# Design review: a nanobody against the Xcc1710-like domain-containing protein

The target is the Xcc1710-like domain-containing protein from Burkholderiales.

Target sequence: MKLQPDFSPDTQMVSAYGPGYVEVNGVRHTSACVFAPQQAPKPWGAEHVGALLPAHIDALLLDPLPEVVLIGTGREQHLLPAALMRQLISRRIGWEVMDTAAACRTYNILAGEGRHVLAALMIE

Starting nanobody, numbered sequentially along the chain: QLQLVESGGGLVQAGGSMRLSCAASRNIDYFQVGWHRQAPGKQRELVAKILGDRASYADSVKGRFTISRDNTKNTVYLQMNSLKVEDTAVYYCAALDLAEIEYYWGQGTQVTVSS

Here is the predicted structure of the unmutated complex.
């Protein structure tokens, strides 16, 4: 009889989204948040594109570092200044910017494949 | 669009074993599938879930329950060992479509553990 395998940590997956909210593992979030498959959601502080600062990007440099960062800019996709992304580029972290609904779907696909993805979502 | 049918429930004595099956009406490769349970007078709780080959468990069942999947049969299993009276509940299969972010639920199957 073989021993039970290691129990995996509870993987964080987007379970619903809509106007003004994103649910992760059934818990609703209504303010900008950051999460990864092994990291439960926490506040991000960048509530909309116009409020985004370099410090918000620095906050995405978690330990361990993500392979790719998905930035959800809210209801619509917005362009972000390339200069803000220098810290990600210098650490060879991939990044993509899209509307938040697209970010939720892309996150679930990458997380489902076992990728080290981080979601940073503005919620509108 | 996705139907889930649970089976394998019934009566079992404490200390015994039982395997539940959740048969899906189509391919579930891109779904996270979980087992929830609801005991009389209690809220429904997540017992175990599986995403790809990664499983996670509620503390109350760790070491006793094992979730697994057979993609060739579109079926997810819950192997329950060392059953306790406290495990008595209706067990529900639930699937989260990763791409569309939609939940689907089965009808439930009763598990009764007698002392």
């Amino acid at each position: 009889m073989k021993l039970q395998p290691d129990f995996s940590p509870d993987t964080q997956m987007v379970s619903a989204y809509g106007p003004g909210y994103v649910e992760v593992n059934g818990v609703r979030h209504t303010s900008a948040c950051v999460f990864a498959p092994q990291q439960a959601p926490k506040p991000w502080g960048a509530e909309h594109v116009g409020a985004l600062l370099p410090a918000h990007i620095d906050a995405l440099l978690l330990d361990p570092l993500p392979e790719v960062v998905l930035i959800g800019t809210g209801r619509e996709q917005h362009l972000l200044p390339a200069a803000l992304m220098r810290q990600l580029i210098s650490r060879r972290i991939g990044w993509e910017v899209m509307d938040t609904a697209a970010a939720c779907r892309t996150y679930n696909i990458l997380a489902g494949e076992g990728r080290h993805v981080l979601a940073a979502l503005m919620i509108e | 669009q996705l139907q889930l049918v649970e089976s394998g429930g019934g009566l079992v004595q404490a200390g015994g074993s039982m395997r539940l099956s959740c048969a899906a009406s189509r391919n579930i490769d891109y779904f996270q599938v979980g087992w929830h349970r609801q005991a009389p007078g209690k809220q429904r709780e997540l017992v175990a879930k599986i995403l790809g080959d990664r499983a996670s468990y509620a503390d109350s069942v760790k070491g006793r329950f094992t979730i697994s999947r057979d993609n060739t049969k579109n079926t997810v299993y819950l192997q329950m060992n060392s059953l306790k009276v406290e495990d008595t509940a209706v067990y529900y299969c639930a699937a989260l479509d990763l791409a569309e972010i939609e939940y689907y639920w089965g009808q439930g199957t009763q598990v009764t553990v007698s002392s």

All structures and binding outcomes here are computed predictions, and none comes from an experiment.

## Step 1: Position 98

The replacement is L to A at position 98, in CDR3, where leucine rests against target M13 and its backbone hydrogen-bonds to target N108. Predicted binding is greatly reduced, and no reliable pose emerges. Alanine has the same backbone, so the loss probably comes from removing the nonpolar bulk that covers the methionine.

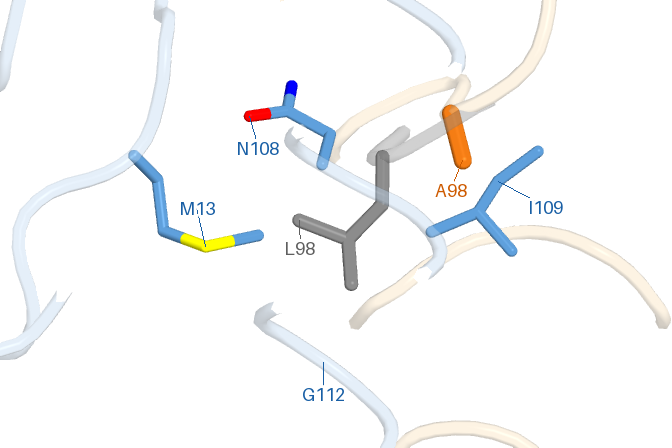
L to A at position 98, with the old side chain gray, the new one orange, and target M13, N108, I109 and G112 blue. Each close-up shows one of several predicted models, with close polar atoms joined by dashes; a bond that most other predictions lack is treated as absent in the text.

## Step 2: Positions 32 and 55

This step pairs Q to E at position 32 (CDR1) with A to T at position 55 (CDR2). The glutamine grazes target M13, and the alanine's backbone hydrogen-bonds to target S8. Computed binding goes down, with the binder's placement uncertain. Either the added charge or threonine's branching could be responsible.

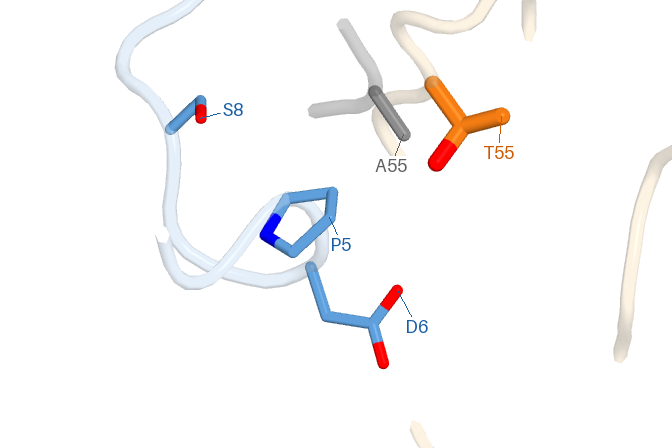
A to T at position 55, beside target P5, D6 and S8.

## Step 3: Position 51

L to F at position 51 alters a CDR2 side chain nestled against target T11, M13 and G112. The variant is expected to be a much weaker binder. It has no dependable pose, but a rigid ring may be too large for the space leucine fills.

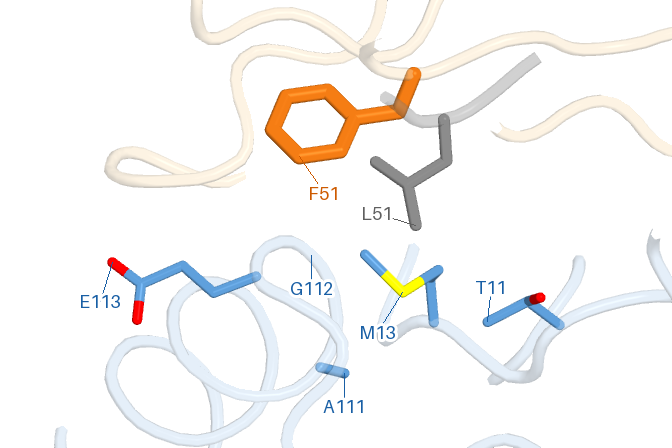
L to F at position 51, near target T11, M13 and G112.

## Step 4: Position 98

L to F at position 98 puts a ring in place of the leucine covering target M13. The predicted effect is strongly negative, and the complex cannot be modelled with confidence. With alanine also disfavored, the site seems to need leucine's size and shape as well as its hydrophobicity.

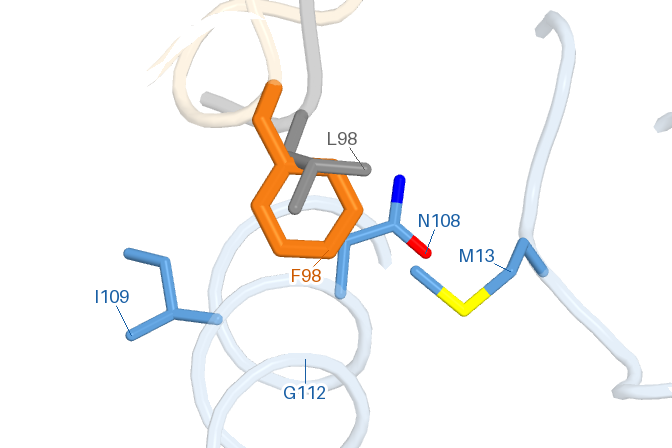
L to F at position 98, with target M13, N108 and I109.

## Step 5: Position 96

The replacement is L to F at position 96, a CDR3 residue that only brushes target V14 and S15. Predicted binding is reduced.

The ring meets target F7 in a shifted pose. Binder Y30 gains target I109, and binder Y103 reaches target P5 and the S15 backbone. However, binder L51 loses target M13, while binder Y57 and K62 leave F7. The new contacts apparently do not repay those displaced.

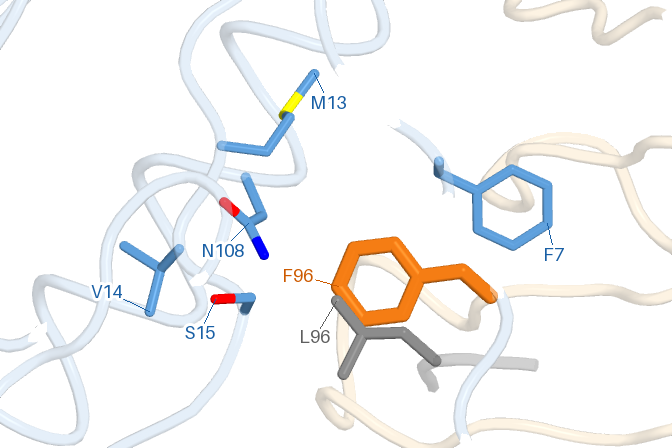
L to F at position 96, among target F7, M13, V14 and S15.

## Step 6: Positions 54 and 56

CDR2 receives R to H at position 54 and S to T at position 56. The arginine hydrogen-bonds to the backbone of target A111, and the serine skims target S8, P9 and D10. The predicted effect is negative, and no trustworthy pose results. Histidine may lack the reach, or threonine may crowd the target loop.

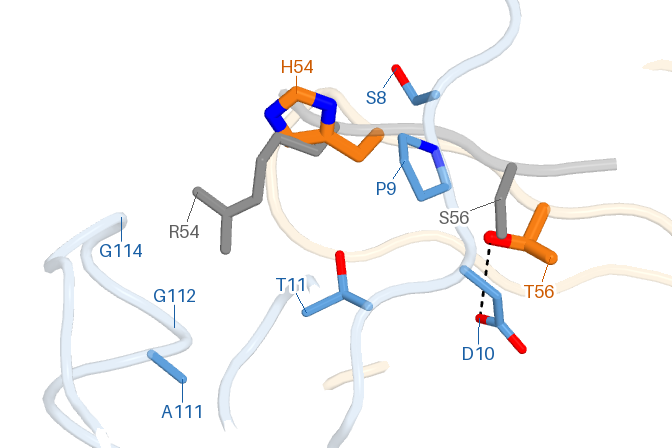
R to H at position 54 and S to T at position 56, with target S8, P9, D10 and A111.

## Step 7: Positions 56 and 96

S to V at position 56 comes with L to I at position 96. The serine lies lightly against target S8 to D10, and the leucine against target V14 and S15. Computed binding goes down sharply, leaving the pose unresolved. Both new side chains branch close to the backbone, which could be awkward at either site.

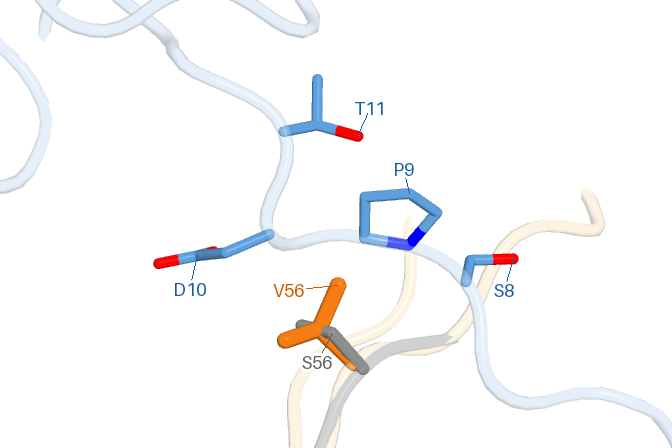
S to V at position 56, overlaid on the current lead's pose beside target S8, P9 and D10.

## Step 8: Position 96

L to Y at position 96 changes only the leucine at the edge of target V14 and S15. A much weaker binder is expected, and no convincing pose is found. As with phenylalanine, ring bulk is a plausible cause, and the hydroxyl may add the cost of burying a polar group.

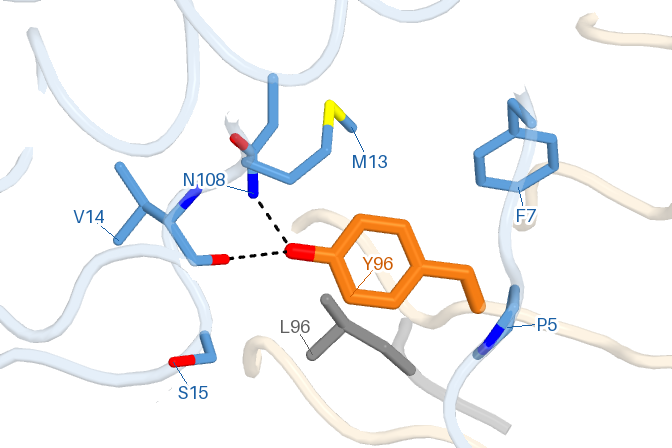
L to Y at position 96, near target F7, M13, V14 and S15.

## Step 9: Positions 32 and 96

This step combines Q to Y at position 32 with L to M at position 96. The old residues make marginal contact, glutamine with target M13 and leucine with target V14 and S15. Predicted binding is essentially unchanged, so the starting design remains the current lead.

Both new side chains settle against target F7, and the tyrosine hydrogen-bonds to its backbone. As the pose moves, binder Y30 gains target I109 and binder H36 gains target P5 and D6. Binder Y57 and K62 lose F7, and binder I101 loses target A16. Gains and losses seem to cancel.

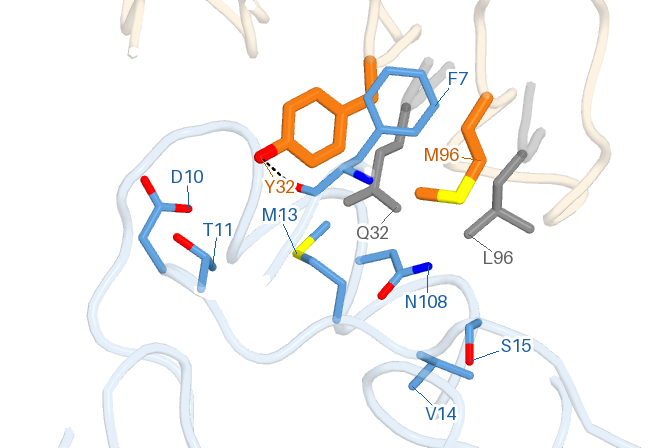
Q to Y at position 32 and L to M at position 96, with target F7, M13, V14 and S15.

## Step 10: Positions 57 and 103

The replacements are Y to R at position 57 (CDR2) and Y to T at position 103 (CDR3). The first tyrosine leans on target F7, while the second hardly reaches target S15. Predicted binding is improved, and this variant becomes the current lead.

Both new residues keep their predecessors' contacts, and binder L51 loses its packing against target G112. These contacts do not explain the gain, and neither replacement can be credited alone.

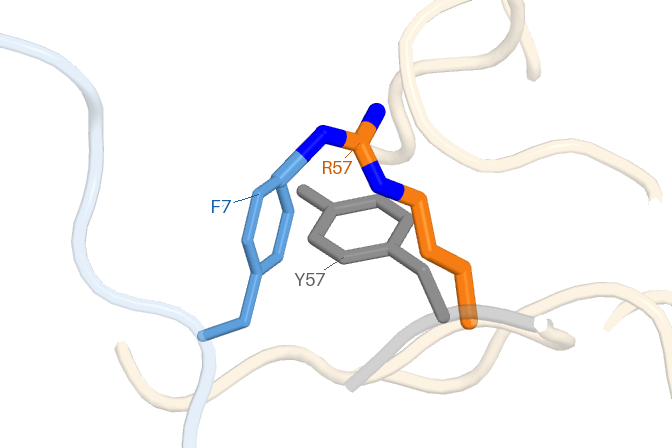
Y to R at position 57, next to target F7.

## Step 11: Position 49

K to H at position 49 replaces a CDR2 lysine that forms a salt bridge with target D10 and a hydrogen bond to the backbone of target T11. Computed binding goes down steeply, with no reliable placement. Histidine is shorter and mostly neutral, so it probably cannot reproduce lysine's polar contacts with this loop.

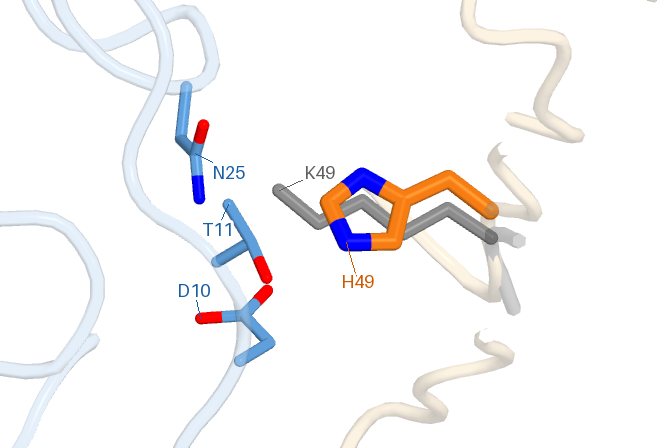
K to H at position 49, with target D10, T11 and N25.

## Step 12: Positions 57 and 101

R to Y at position 57 accompanies I to L at position 101, in CDR3. The arginine contacts target F7, while the isoleucine sits between target residues V14 to Y17 and the helix bearing C104 and R105. The predicted effect is strongly negative, and the pose is uncertain. Leucine's different branching may fit that site poorly, but the return to tyrosine may also contribute.

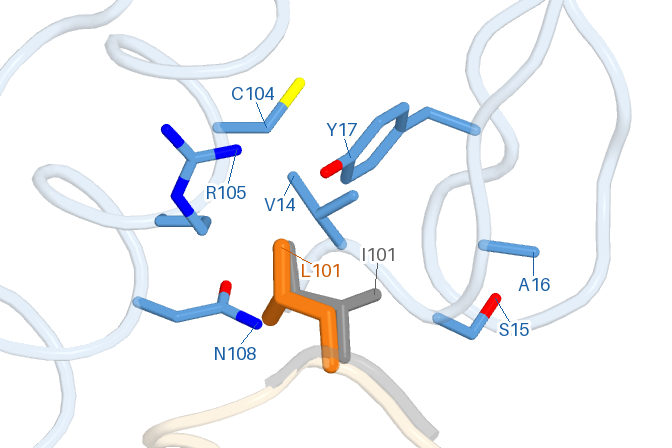
I to L at position 101, overlaid on the current lead's pose among target V14, Y17, C104 and R105.

## Step 13: Position 101

I to A at position 101 shortens the side chain lying between the target's strand and helix. The variant is expected to be a far weaker binder.

Alanine retains only target V14 and Y17. Binder L96 gains target M13 and V14, and binder L98 gains packing with target N108, but binder L51, R54 and R57 lose target M13, A111 and F7, respectively. An underfilled site is the likely cause, with effects that seem to extend to CDR2.

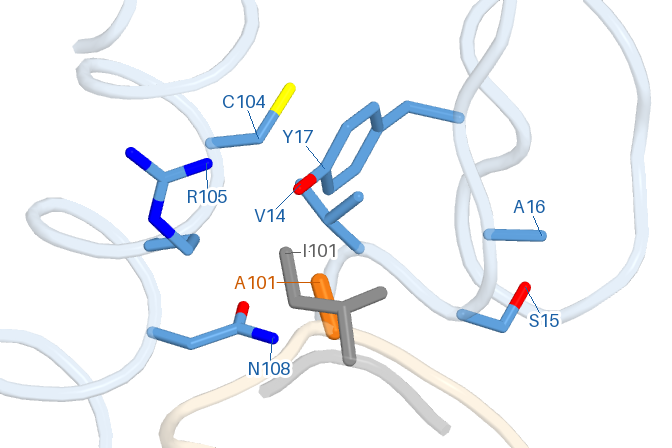
I to A at position 101, among target V14, Y17, C104 and R105.

## Step 14: Position 101

I to D at position 101 puts a charge where isoleucine meets target V14, Y17 and their neighbors. Predicted binding is severely reduced, and no credible pose remains. Burying a carboxylate in this largely nonpolar site probably costs more than nearby target R105 can offset.

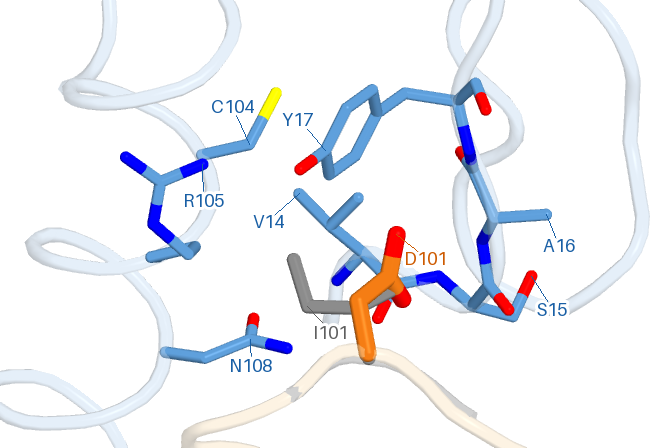
I to D at position 101, overlaid on the current lead's pose near target V14, Y17 and R105.

## Step 15: Position 56

The replacement is S to A at position 56. In the current lead, the serine lies against target D10 and hydrogen-bonds to it. Computed binding goes up, and the alanine is carried forward.

In a shifted pose, alanine fits against target F7, S8 and P9. Binder framework residue L46 reaches P9, and binder K49 gains F7 and a hydrogen bond to the P9 backbone. K49 gives up its salt bridge, while binder L51 and R54 lose target M13 and A111, respectively. Removing the hydroxyl plausibly allows closer nonpolar packing that outweighs these losses.

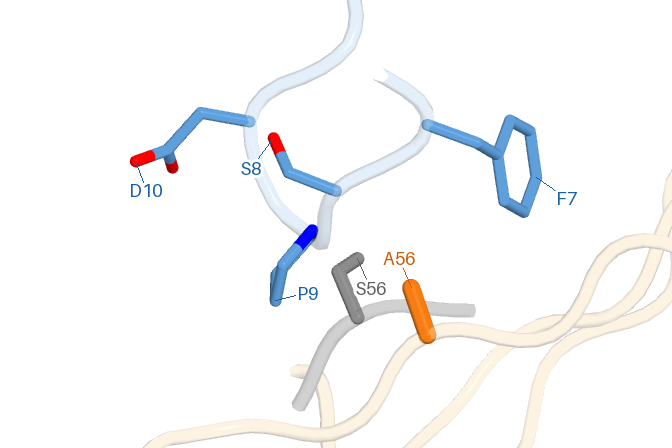
S to A at position 56, beside target F7, S8, P9 and D10.

## Step 16: Position 55

A to N at position 55 changes a residue that now only grazes target F7. The predicted effect is neutral, and the current lead keeps alanine. Asparagine makes the same faint contact, which suggests that its amide has room but no useful partner.

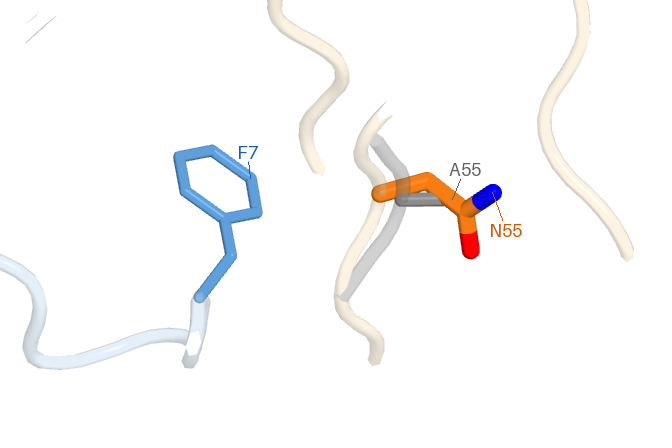
A to N at position 55, near target F7.

## Step 17: Position 57

R to H at position 57 replaces an arginine that now just brushes target P9. The variant is expected to be a stronger binder and becomes the current lead. Histidine touches P9 just as lightly, so the contacts offer no explanation for the gain.

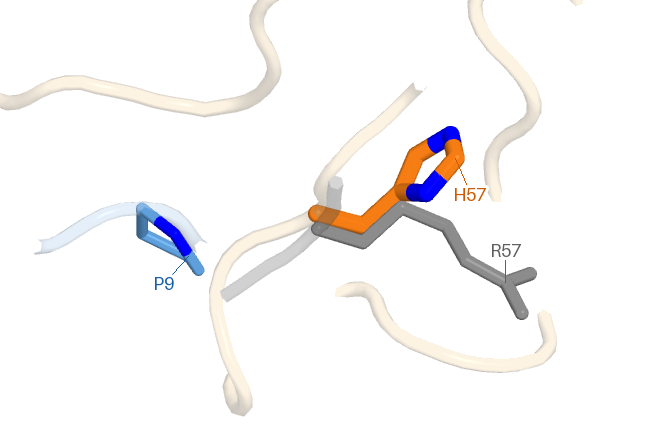
R to H at position 57, next to target P9.

## Step 18: Position 51

L to P at position 51 replaces the leucine now resting against target F7 and G112. The predicted effect is large and negative, with no well-defined pose. Proline offers less side-chain reach and lacks a backbone NH, so it may both remove packing and distort CDR2.

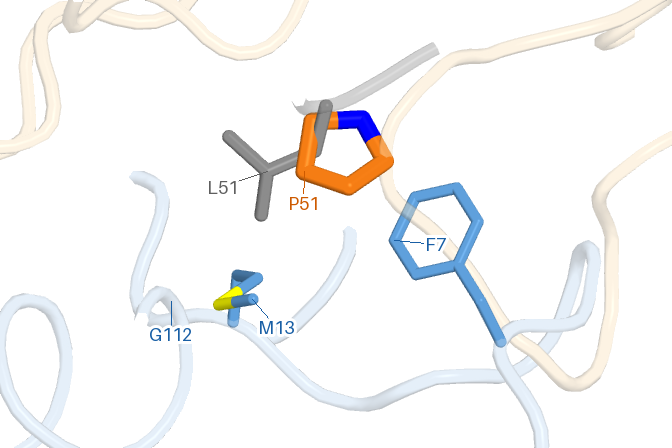
L to P at position 51, overlaid on the current lead's pose with target F7, M13 and G112.

## Step 19: Position 56

A to W at position 56 places a large ring where alanine meets target F7, S8 and P9. Computed binding goes down by a wide margin.

Tryptophan contacts target P9 and D10. Binder K49 regains its salt bridge to D10 but loses F7 and the P9 backbone, and binder L46 also leaves P9. The bulk probably prevents the close fit that alanine allows, and the salt bridge does not appear to compensate.

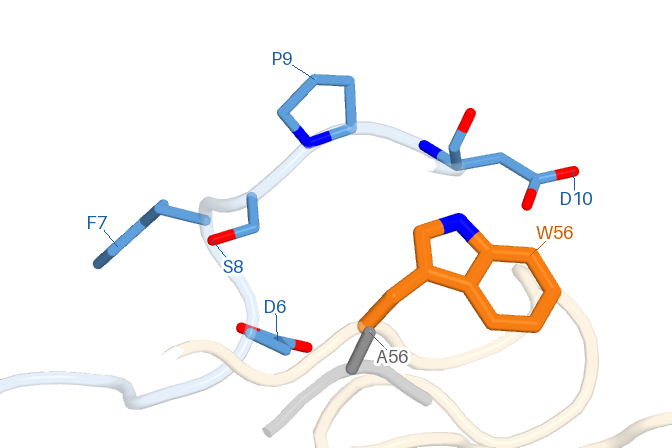
A to W at position 56, beside target F7, S8, P9 and D10.

## The final lead and what the target favors

The best design is the lead from step 17, with predicted binding greatly improved over the start and a confidently modelled interface. It carries S to A at position 56, Y to H at position 57 and Y to T at position 103.

Final sequence: QLQLVESGGGLVQAGGSMRLSCAASRNIDYFQVGWHRQAPGKQRELVAKILGDRAAHADSVKGRFTISRDNTKNTVYLQMNSLKVEDTAVYYCAALDLAEIETYWGQGTQVTVSS

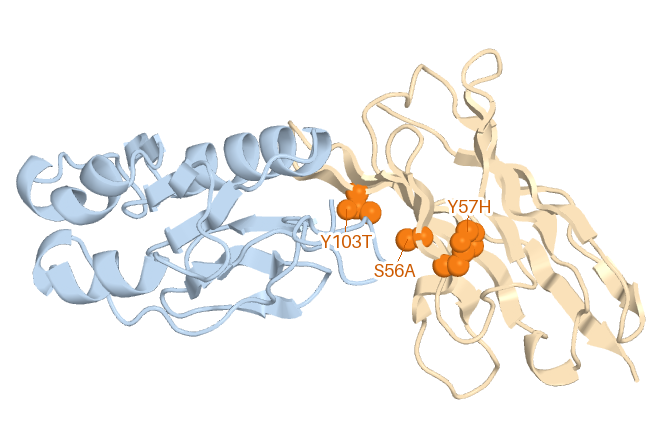
The final complex, with the target pale blue, the binder pale orange and the side chains that differ from the start as orange spheres.

The predictions favor well-fitted aliphatic side chains in CDR3. Binder I101 fills the site between target V14 to Y17 and the helix, while binder L98 covers target M13 and N108. Alongside them, binder A99 meets target I109 and binder L96 meets target S15.

Against the target loop from F7 to T11, they favor a small nonpolar residue at binder position 56, leucine at 51 and a long hydrogen-bond donor, lysine, at 49. Binder L46 adds packing against target P9, and binder R54 spans target F7 and the G112 backbone. Close packing here appears to matter more than a salt bridge to target D10. Histidine is preferred to arginine at binder position 57 for unclear reasons, and the contribution of binder T103 is not isolated.

The predictions argue against shrinking binder positions 98 or 101, placing an acid at 101, or introducing histidine at 49 or proline at 51. They also disfavor aromatic rings at 51, 56, 96 and 98, where the smaller aliphatic residues are expected to bind better.